Nanobody designs against an L7Ae/L30e/S12e/Gadd45 domain protein

The target is a ribosomal protein L7Ae/L30e/S12e/Gadd45 domain-containing protein from Candidatus Fimimonas, possibly one domain of the full protein.

Target sequence: MKSKIESYIGFAIKKGSVVFGCDSIERYKKKIFVLLETQSLSPNSRKVMEKCSVKFDCKLFEIEDFDFLKNKNCKALAICDKSLADAIVKVKEAEDKNGEHIN

Starting nanobody, numbered sequentially from its first residue, as is the target: QVQLQESGGGLVQAGGSLRLSCTASGRTFSNLTMGWFRQAPGKDREFVAAIGRSPDVTDNAGSVKGRFTISRDNAKNTVYLQMNSLKPEDTAVYYCAALPYGITRRLGFYDYWGQGTQVTVSS

The two are predicted to dock like this:
């Protein structure tokens, strides 16, 4: 069964509401509601994503390196749909806080 | 869980300098975004500066431009705020804050907070 995060990203892709890759995200001219990066993103690209979180005034989360992302060789993406981004944020904040608290 | 402890506050004359420190305990400090906020008497808490996982990625409020510098030492689990050319209007309680990802000026995005340290700048 796919995770909720993977499913929400899939819906955003189907709606055409995703920007793939750091270069495209940096040049994007409209609103971004959440930024997502994988664990395999390079240190230099992680700096780019941090700068983008300031530029677009949105949250940044680390996500699993899902198979569909590996197949696209994609390590960074932005969600341009507010309701799907809000759904992703809610799940990620619950997951990250529970993992941090439990450990 | 991350616990934050500020130090270095005090009384200083206008034009003087102070360096605030905030030591983090608990989880991995090097992965946290660290920030400084301040709250003057009778005012809302406001953003001062933030530093990302990458120490060279910083953001500073316009009100402290050219006077305050945020930095971090990951070996010591510590973030610093170097405050130069202090003015009476910099008088406030200064709070250290942290979140796991991304740099933000929004107070509500920060998950962890210290108890604050008082800075008083006399004229």
């Amino acid at each position: 069964m796919k995770s909720k995060i993977e499913s929400y990203i899939g819906f955003a892709i189907k709606k055409g509401s995703v920007v793939f890759g750091c270069d495209s995200i940096e040049r994007y001219k409209k609103k971004i509601f959440v930024l997502l990066e994988t664990q395999s993103l390079s240190p230099n690209s992680r700096k780019v994503m941090e700068k983008c979180s300031v530029k677009f005034d949105c949250k940044l989360f680390e996500i699993e390196d899902f198979d569909f992302l590996k197949n696209k060789n994609c390590k960074a993406l932005a969600i341009c749909d507010k309701s799907l981004a809000d759904a992703i944020v809610k799940v990620k904040e619950a997951e990250d806080k529970n993992g941090e608290h439990i450990n | 869980q991350v616990q934050l402890q500020e130090s270095g506050g005090g009384l200083v004359q206008a034009g003087g300098s102070l360096r605030l420190s905030c030591t983090a305990s608990g989880r991995t400090f090097s992965n946290l975004t660290m920030g400084w906020f301040r709250q003057a008497p009778g005012k809302d808490r406001e953003f001062v500066a933030a530093i990302g996982r990458s120490p060279d990625v910083t953001d500073n409020a316009g009100s402290v431009k050219g006077r305050f510098t945020i930095s971090r030492d990951n070996a010591k689990n510590t973030v610093y705020l170097q405050m130069n050319s202090l003015k009476p209007e910099d008088t406030a309680v200064y709070y250290c804050a942290a979140l796991p990802y991304g740099i933000t000026r929004r107070l509500g995005f920060y998950d962890y907070w210290g108890q604050g340290t008082q800075v008083t700048v006399s004229s």

Nothing here has been measured in a lab: the structures are modelled, and each effect is called from a structure prediction model's own score for the interface.

The first mutant is D59S + G102P. D59 sits in CDR2 and makes only light contact with the target's V54. G102 sits in CDR3, lightly touching the target's S53 and L60. Predicted affinity falls sharply, and the parent sequence stays as it was. The model finds no dependable placement for the mutant, so there are no new contacts to read. Proline is much more rigid than glycine, which may disturb CDR3, but the pair does not show which replacement matters.

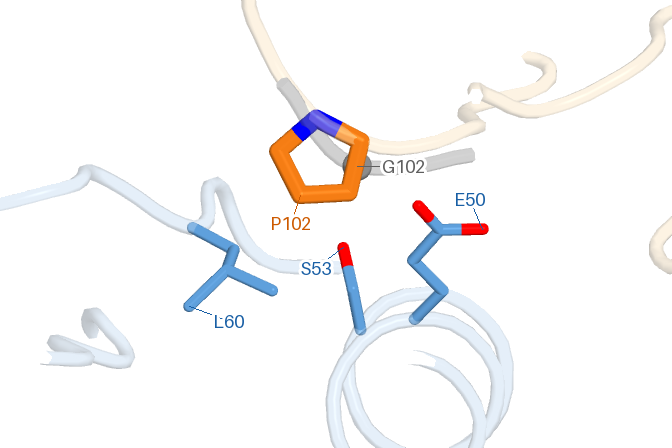
G102P in close-up, with the old side chain gray, the new one orange, and the target's E50, S53 and L60 blue. The close-ups each come from a single predicted structure, whose polar contacts are dashed; some don't hold up in repeat predictions, and the text doesn't count them.

V57Y changes a CDR2 residue that lies against the target's K47 and K51. The mutant's predicted affinity drops a long way, and the parent sequence is kept. Y57 still covers both lysines and reaches E50 as well, while F109 gains contact with the target's C58. However, the neighboring S54 loses both of its hydrogen bonds to E50, one from its backbone and one from its side chain. The larger ring probably costs more in those polar contacts than it gains in surface.

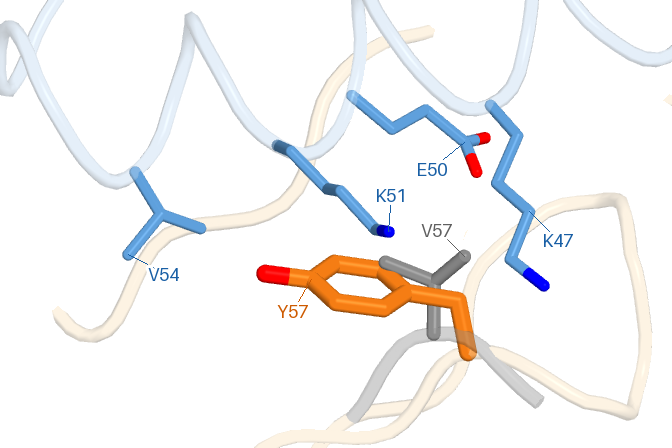
V57Y in close-up, with the target's K47, E50, K51 and V54.

Next comes S54D + I103R. In CDR2, S54 rests on the target's K47 and hydrogen-bonds to E50 through both backbone and side chain. In CDR3, I103 lies against E50 and V54, and its backbone hydrogen-bonds to S53. For this double mutant, predicted affinity falls steeply, leaving the parent sequence unchanged. No reliable pose emerges. A charged arginine is a poor substitute for isoleucine beside apolar V54, which may contribute, though the effect of S54D cannot be separated from it.

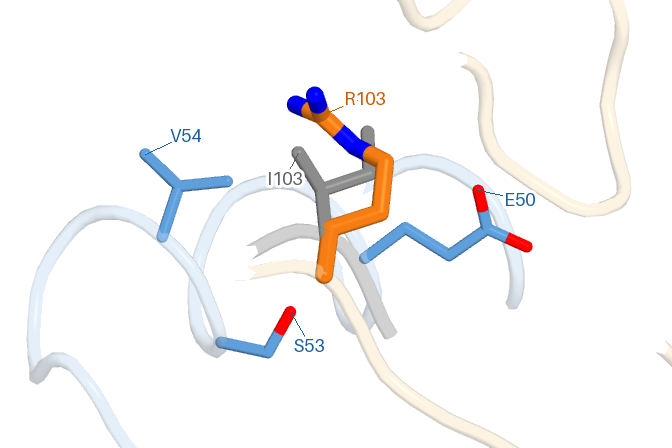
I103R in close-up, with the target's E50, S53 and V54.

F109W replaces one aromatic residue with a larger one in CDR3, where F109 sits against the target's K59. Predicted affinity rises, and W109 becomes part of the parent sequence. The tryptophan touches D57 and C58 as well as K59. Its greater aromatic surface is the likely reason.

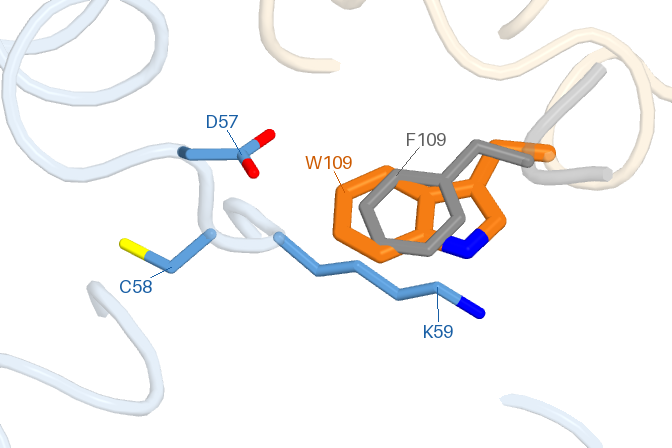
F109W in close-up, with the target's D57, C58 and K59.

R27L + W109E touches two loops. R27, in CDR1, forms a salt bridge with the target's E100, and W109 covers D57, C58 and K59. The mutant has far lower predicted affinity, so both residues remain in the parent sequence. L27 has no steady contact with the target. E109 forms a salt bridge with K59 and still rests on it, but no longer touches D57 or C58, and V57 gains contact with E50. The new charge pair apparently does not make up for the lost aromatic surface and the lost R27 salt bridge, whose shares remain unknown.

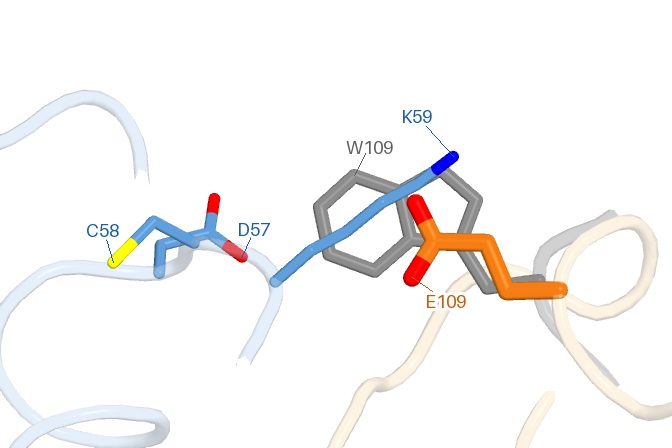
W109E in close-up, with the target's D57, C58 and K59.

I103A shortens a CDR3 side chain that lies against the target's V54, next to a hydrogen bond from the I103 backbone to S53. Predicted affinity falls, though less severely than for R27L + W109E, and I103 stays in the parent sequence. A103 keeps only slight contact with S53 and V54, and V57 trades its contact with K47 for one with E50. Alanine is probably too small to fill the space against V54.

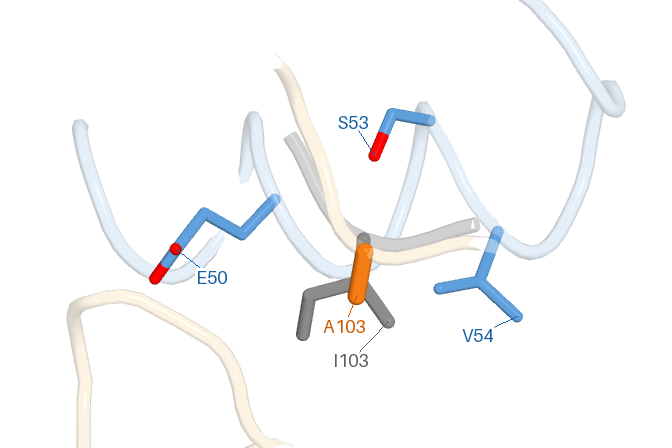
I103A in close-up, with the target's E50, S53 and V54.

Three replacements come together in S54R + V57I + R106K. S54 rests on the target's K47 and hydrogen-bonds to E50, V57 lies against K47 and K51, and R106, in CDR3, forms a salt bridge with D57. Predicted affinity falls sharply, and the parent sequence is retained. The mutant has no trustworthy pose. Placing R54 near K47 brings two positive charges together, a possible cause, but the milder changes at 57 and 106 cannot be ruled out.

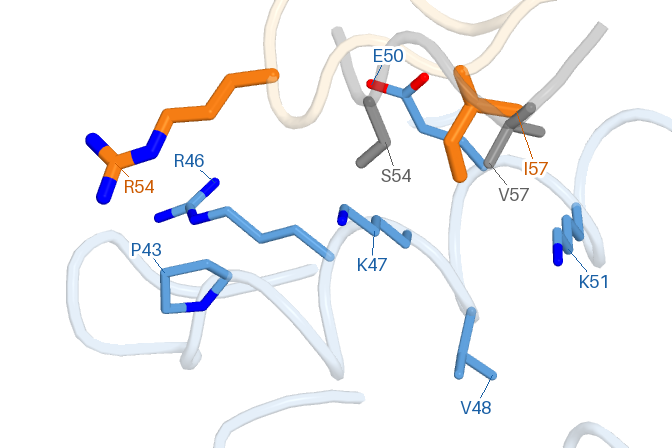
S54R and V57I in close-up, with the target's P43, R46, K47, V48, E50 and K51.

R53N + V57R + W109Q also spans CDR2 and CDR3. R53 forms salt bridges with the target's E37 and E50, hydrogen-bonds to E50 through its backbone and lies against R46 and E50, despite the like charge of R46. V57 covers K47 and K51, and W109 covers D57, C58 and K59. The result is a large drop in predicted affinity, with no change to the parent sequence. The modelled placement is too uncertain to interpret. Asparagine cannot replace arginine's positive charge opposite E37 and E50, a plausible part of the loss, but this mutant does not isolate it.

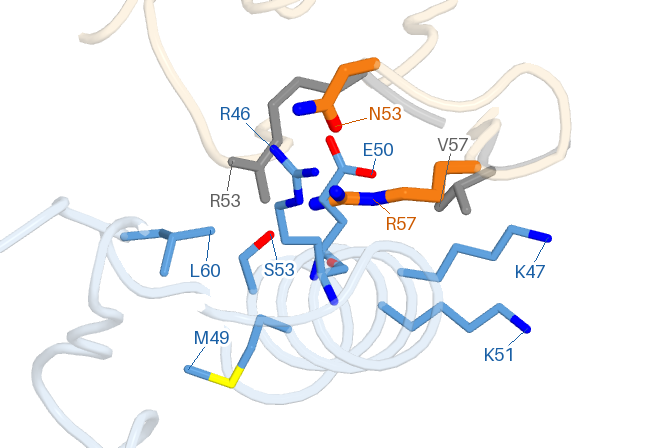
R53N and V57R in close-up, laid onto the earlier design's pose, with the target's R46, K47, M49, E50, K51, S53 and L60.

T104W puts a large aromatic residue in CDR3 at a position that only grazes the target's D57. Predicted affinity falls by a wide margin, and T104 is retained in the parent sequence. With no dependable pose, the contacts do not explain the result; the bulk of tryptophan may simply be hard to fit here.

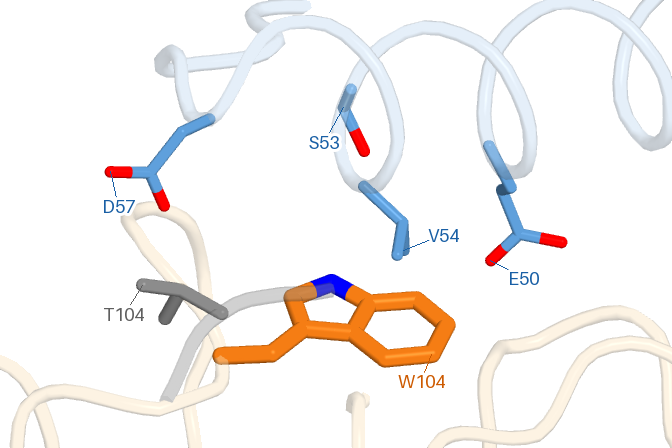
T104W in close-up, with the target's E50, S53, V54 and D57.

I103V + Y110F makes two small changes in CDR3. I103 lies against the target's V54 and hydrogen-bonds to S53 through its backbone, while Y110 has no steady contact with the target. Predicted affinity rises, and both replacements enter the parent sequence. V103 keeps the S53 hydrogen bond and the V54 contact and also touches E50. V57 exchanges K47 for E50, and F110, like Y110, makes no steady contact. Valine seems to keep enough apolar bulk for V54, but the gain cannot be assigned to either replacement.

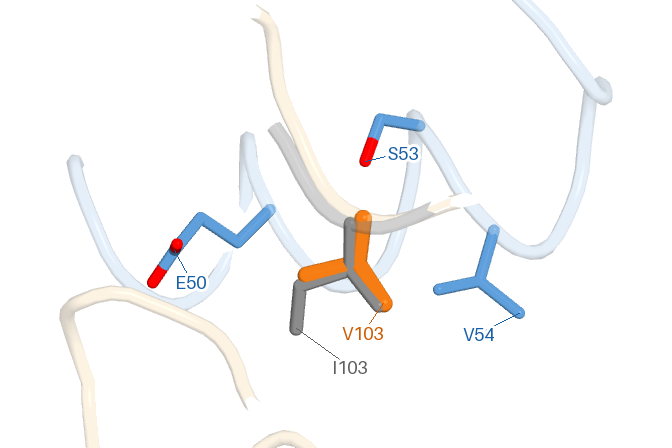
I103V in close-up, with the target's E50, S53 and V54.

G52K + D59T + Y101F follows. In CDR2, G52 brushes the target's E50 and D59 brushes V54. In CDR3, Y101 covers K59, F61, E93 and D96, hydrogen-bonds to D96 and pairs backbone to backbone with L60. This mutant's predicted affinity is far lower, so the parent sequence does not change. No confident placement is available. Phenylalanine lacks tyrosine's hydroxyl, so losing the D96 hydrogen bond may matter, but three changes are mixed here.

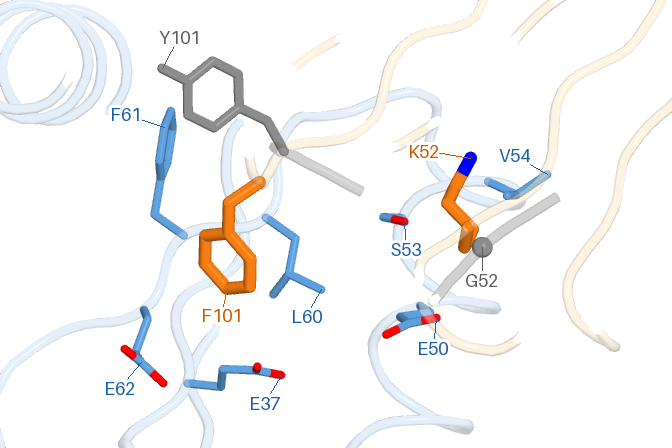
G52K and Y101F in close-up, with the target's E37, E50, S53, V54, L60, F61 and E62.

T104L returns to the CDR3 position that lightly touches the target's D57, this time with a medium-sized apolar side chain. Predicted affinity falls heavily, and the parent sequence keeps T104. L104 does gain contact with C58 and K59, so the listed contacts do not account for the fall.

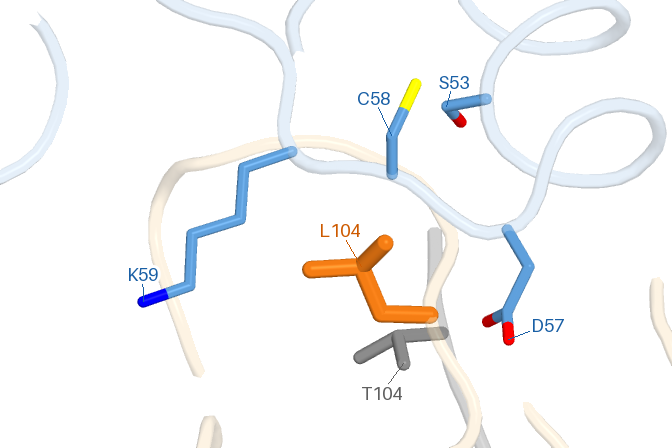
T104L in close-up, with the target's S53, D57, C58 and K59.

G52I adds a branched apolar side chain in CDR2, where G52 just touches the target's E50. Predicted affinity drops sharply, and G52 remains in the parent sequence. The model gives no usable pose. Since this is the only change, the added bulk near E50 is a reasonable suspect.

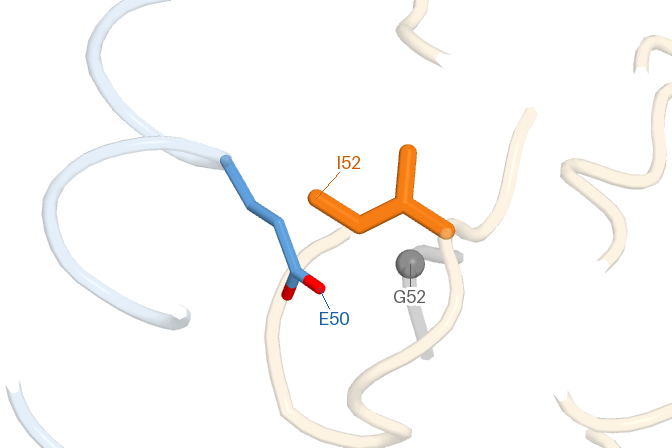
G52I in close-up, with the target's E50.

R27I + G52V combines CDR1 and CDR2. In the current parent sequence R27 has no steady contact with the target, and G52 still only brushes E50. Predicted affinity is much reduced, and neither replacement is carried forward. Again the pose is unreliable. Added bulk at 52 could explain the fall, as it could for G52I, but R27I may also contribute.

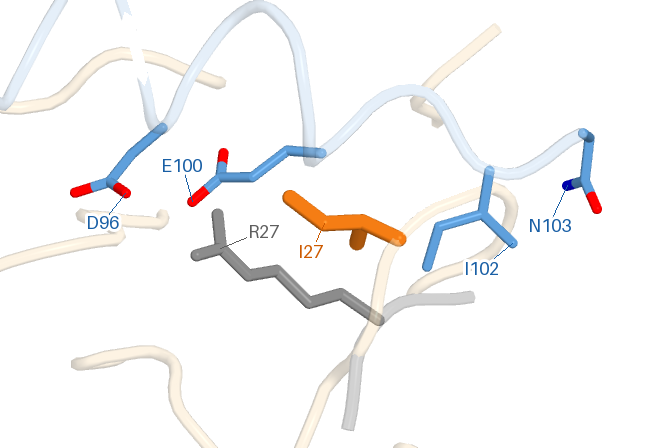
R27I in close-up, with the target's D96, E100, I102 and N103.

Y101E + W109E exchanges two CDR3 aromatics for acids. Y101 covers the target's K59, F61, E93 and D96, with hydrogen bonds to L60 and D96; W109 covers D57, C58 and K59. Predicted affinity falls far below that of the parent sequence, which stays in place. No pose can be trusted. Both positions have acidic target residues nearby, so repulsion is likely to add to the loss of aromatic surface, although the two replacements are not separated.

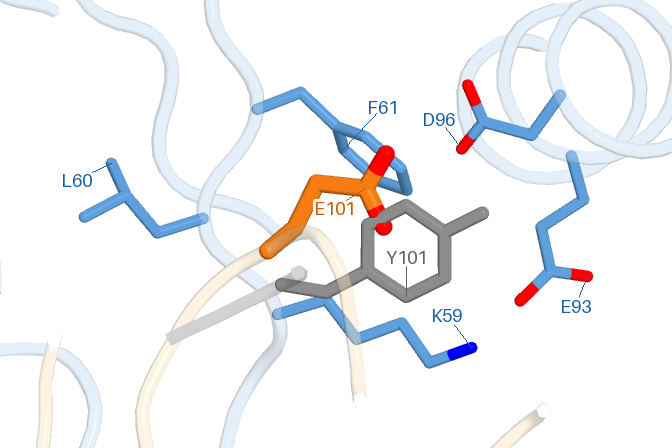
Y101E in close-up, with the target's K59, L60, F61, E93 and D96.

V57Y is now made in the updated parent sequence, where V57 lies against the target's E50 and K51. Predicted affinity falls, by less than it did in the starting design, and V57 is kept. Y57 touches K47, E50, K51 and V54. P55 gains contact with P43 and K47, and the backbone of D56 hydrogen-bonds to K47. S54, however, loses its contact with K47 and both hydrogen bonds to E50. As before, the bulky ring appears to displace S54's polar contacts.

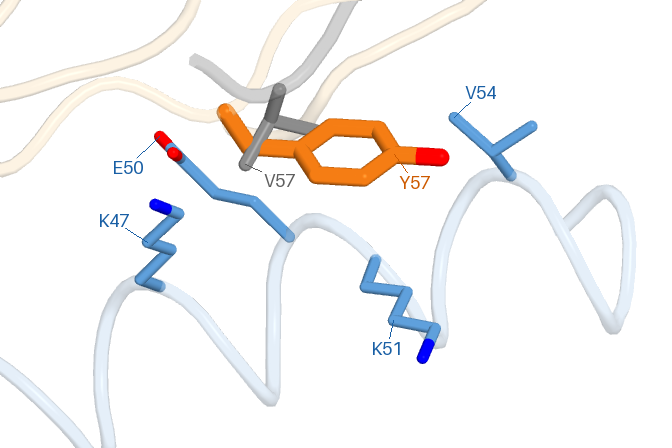
V57Y in close-up in the updated parent sequence, with the target's K47, E50, K51 and V54.

L99T + P100G + T104L changes three CDR3 residues. L99 has no steady contact with the target, P100 lightly touches L60 and D96, and T104 grazes D57. Predicted affinity rises, and all three replacements join the parent sequence. L104 now rests on K59, and G100 touches only L60, lightly. Elsewhere, D59 gains contact with V54 and Y112 a hydrogen bond to E100. Because T104L alone lowers predicted affinity, its benefit seems to depend on one or both companions; glycine's flexibility at 100 may help the loop adapt.

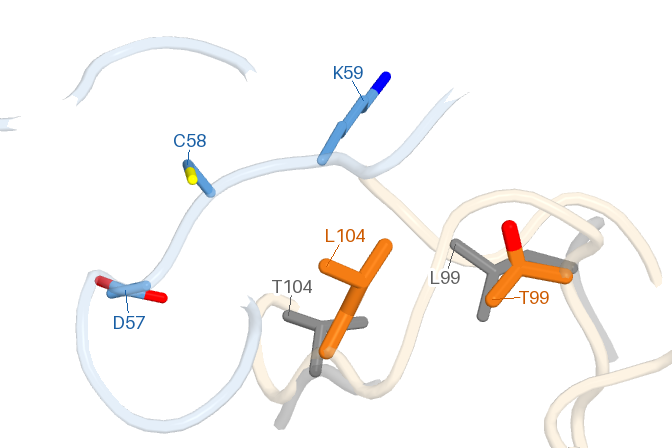
L99T and T104L in close-up, with the target's D57, C58 and K59.

G102P is now tested on its own, at the CDR3 glycine that lightly touches the target's S53 and L60. Predicted affinity falls sharply, and the parent sequence keeps G102. No reliable pose is found. Proline's rigidity is the likely problem, as this loop position may need glycine's freedom.

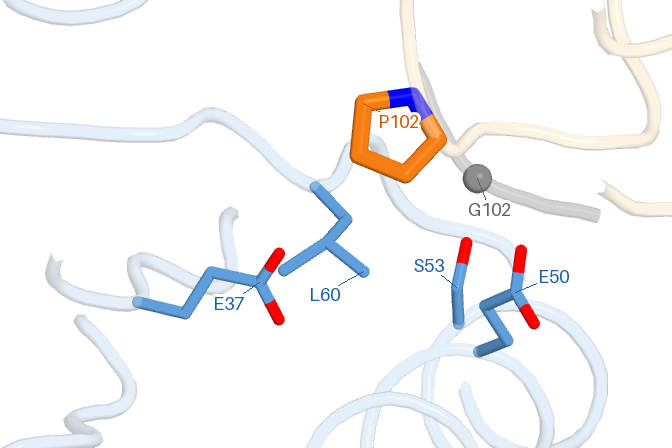
G102P in close-up, with the target's E37, E50, S53 and L60.

The best design overall is therefore the L99T + P100G + T104L mutant, which also carries F109W, I103V and Y110F. Its predicted affinity is far higher than that of the starting nanobody.

Final nanobody sequence: QVQLQESGGGLVQAGGSLRLSCTASGRTFSNLTMGWFRQAPGKDREFVAAIGRSPDVTDNAGSVKGRFTISRDNAKNTVYLQMNSLKPEDTAVYYCAATGYGVLRRLGWFDYWGQGTQVTVSS

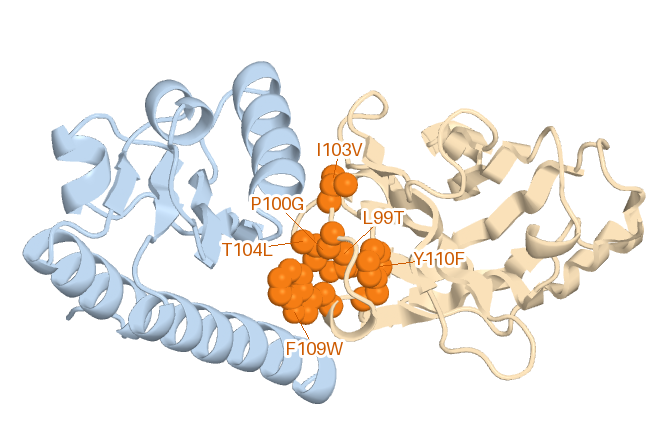
The whole final complex, with the target pale blue, the binder pale orange, and the side chains that differ from the start shown as orange spheres.

The predictions favor a binder that matches this target's mixed surface of charged and apolar residues. In CDR2, R53 answers the acidic E37 and E50, and D56 forms a salt bridge with K47. S54 suits a small polar side chain that can rest on K47 and hydrogen-bond to E50; both charged replacements there fail, though only in combinations. V57 is best left as a compact apolar residue, since tyrosine lowers predicted affinity in both backgrounds. G52 should stay glycine: isoleucine fails alone, and lysine and valine fail in company.

In CDR3, position 109 wants a broad aromatic, with tryptophan predicted to be better than phenylalanine over D57, C58 and K59. Y101 combines aromatic surface with a hydrogen bond to D96, and its replacements fail only alongside others. Position 103 needs a medium-sized apolar side chain against V54: alanine is too small, while valine works together with Y110F. R106 supplies a positive charge for D57, but its importance is not isolated.

The things to avoid are proline at 102, bulk at 52 and acids in place of the CDR3 aromatics, with the last supported only by combined changes. Leucine at 104 is favored only with L99T and P100G, a reminder that a new contact does not by itself mean higher predicted affinity.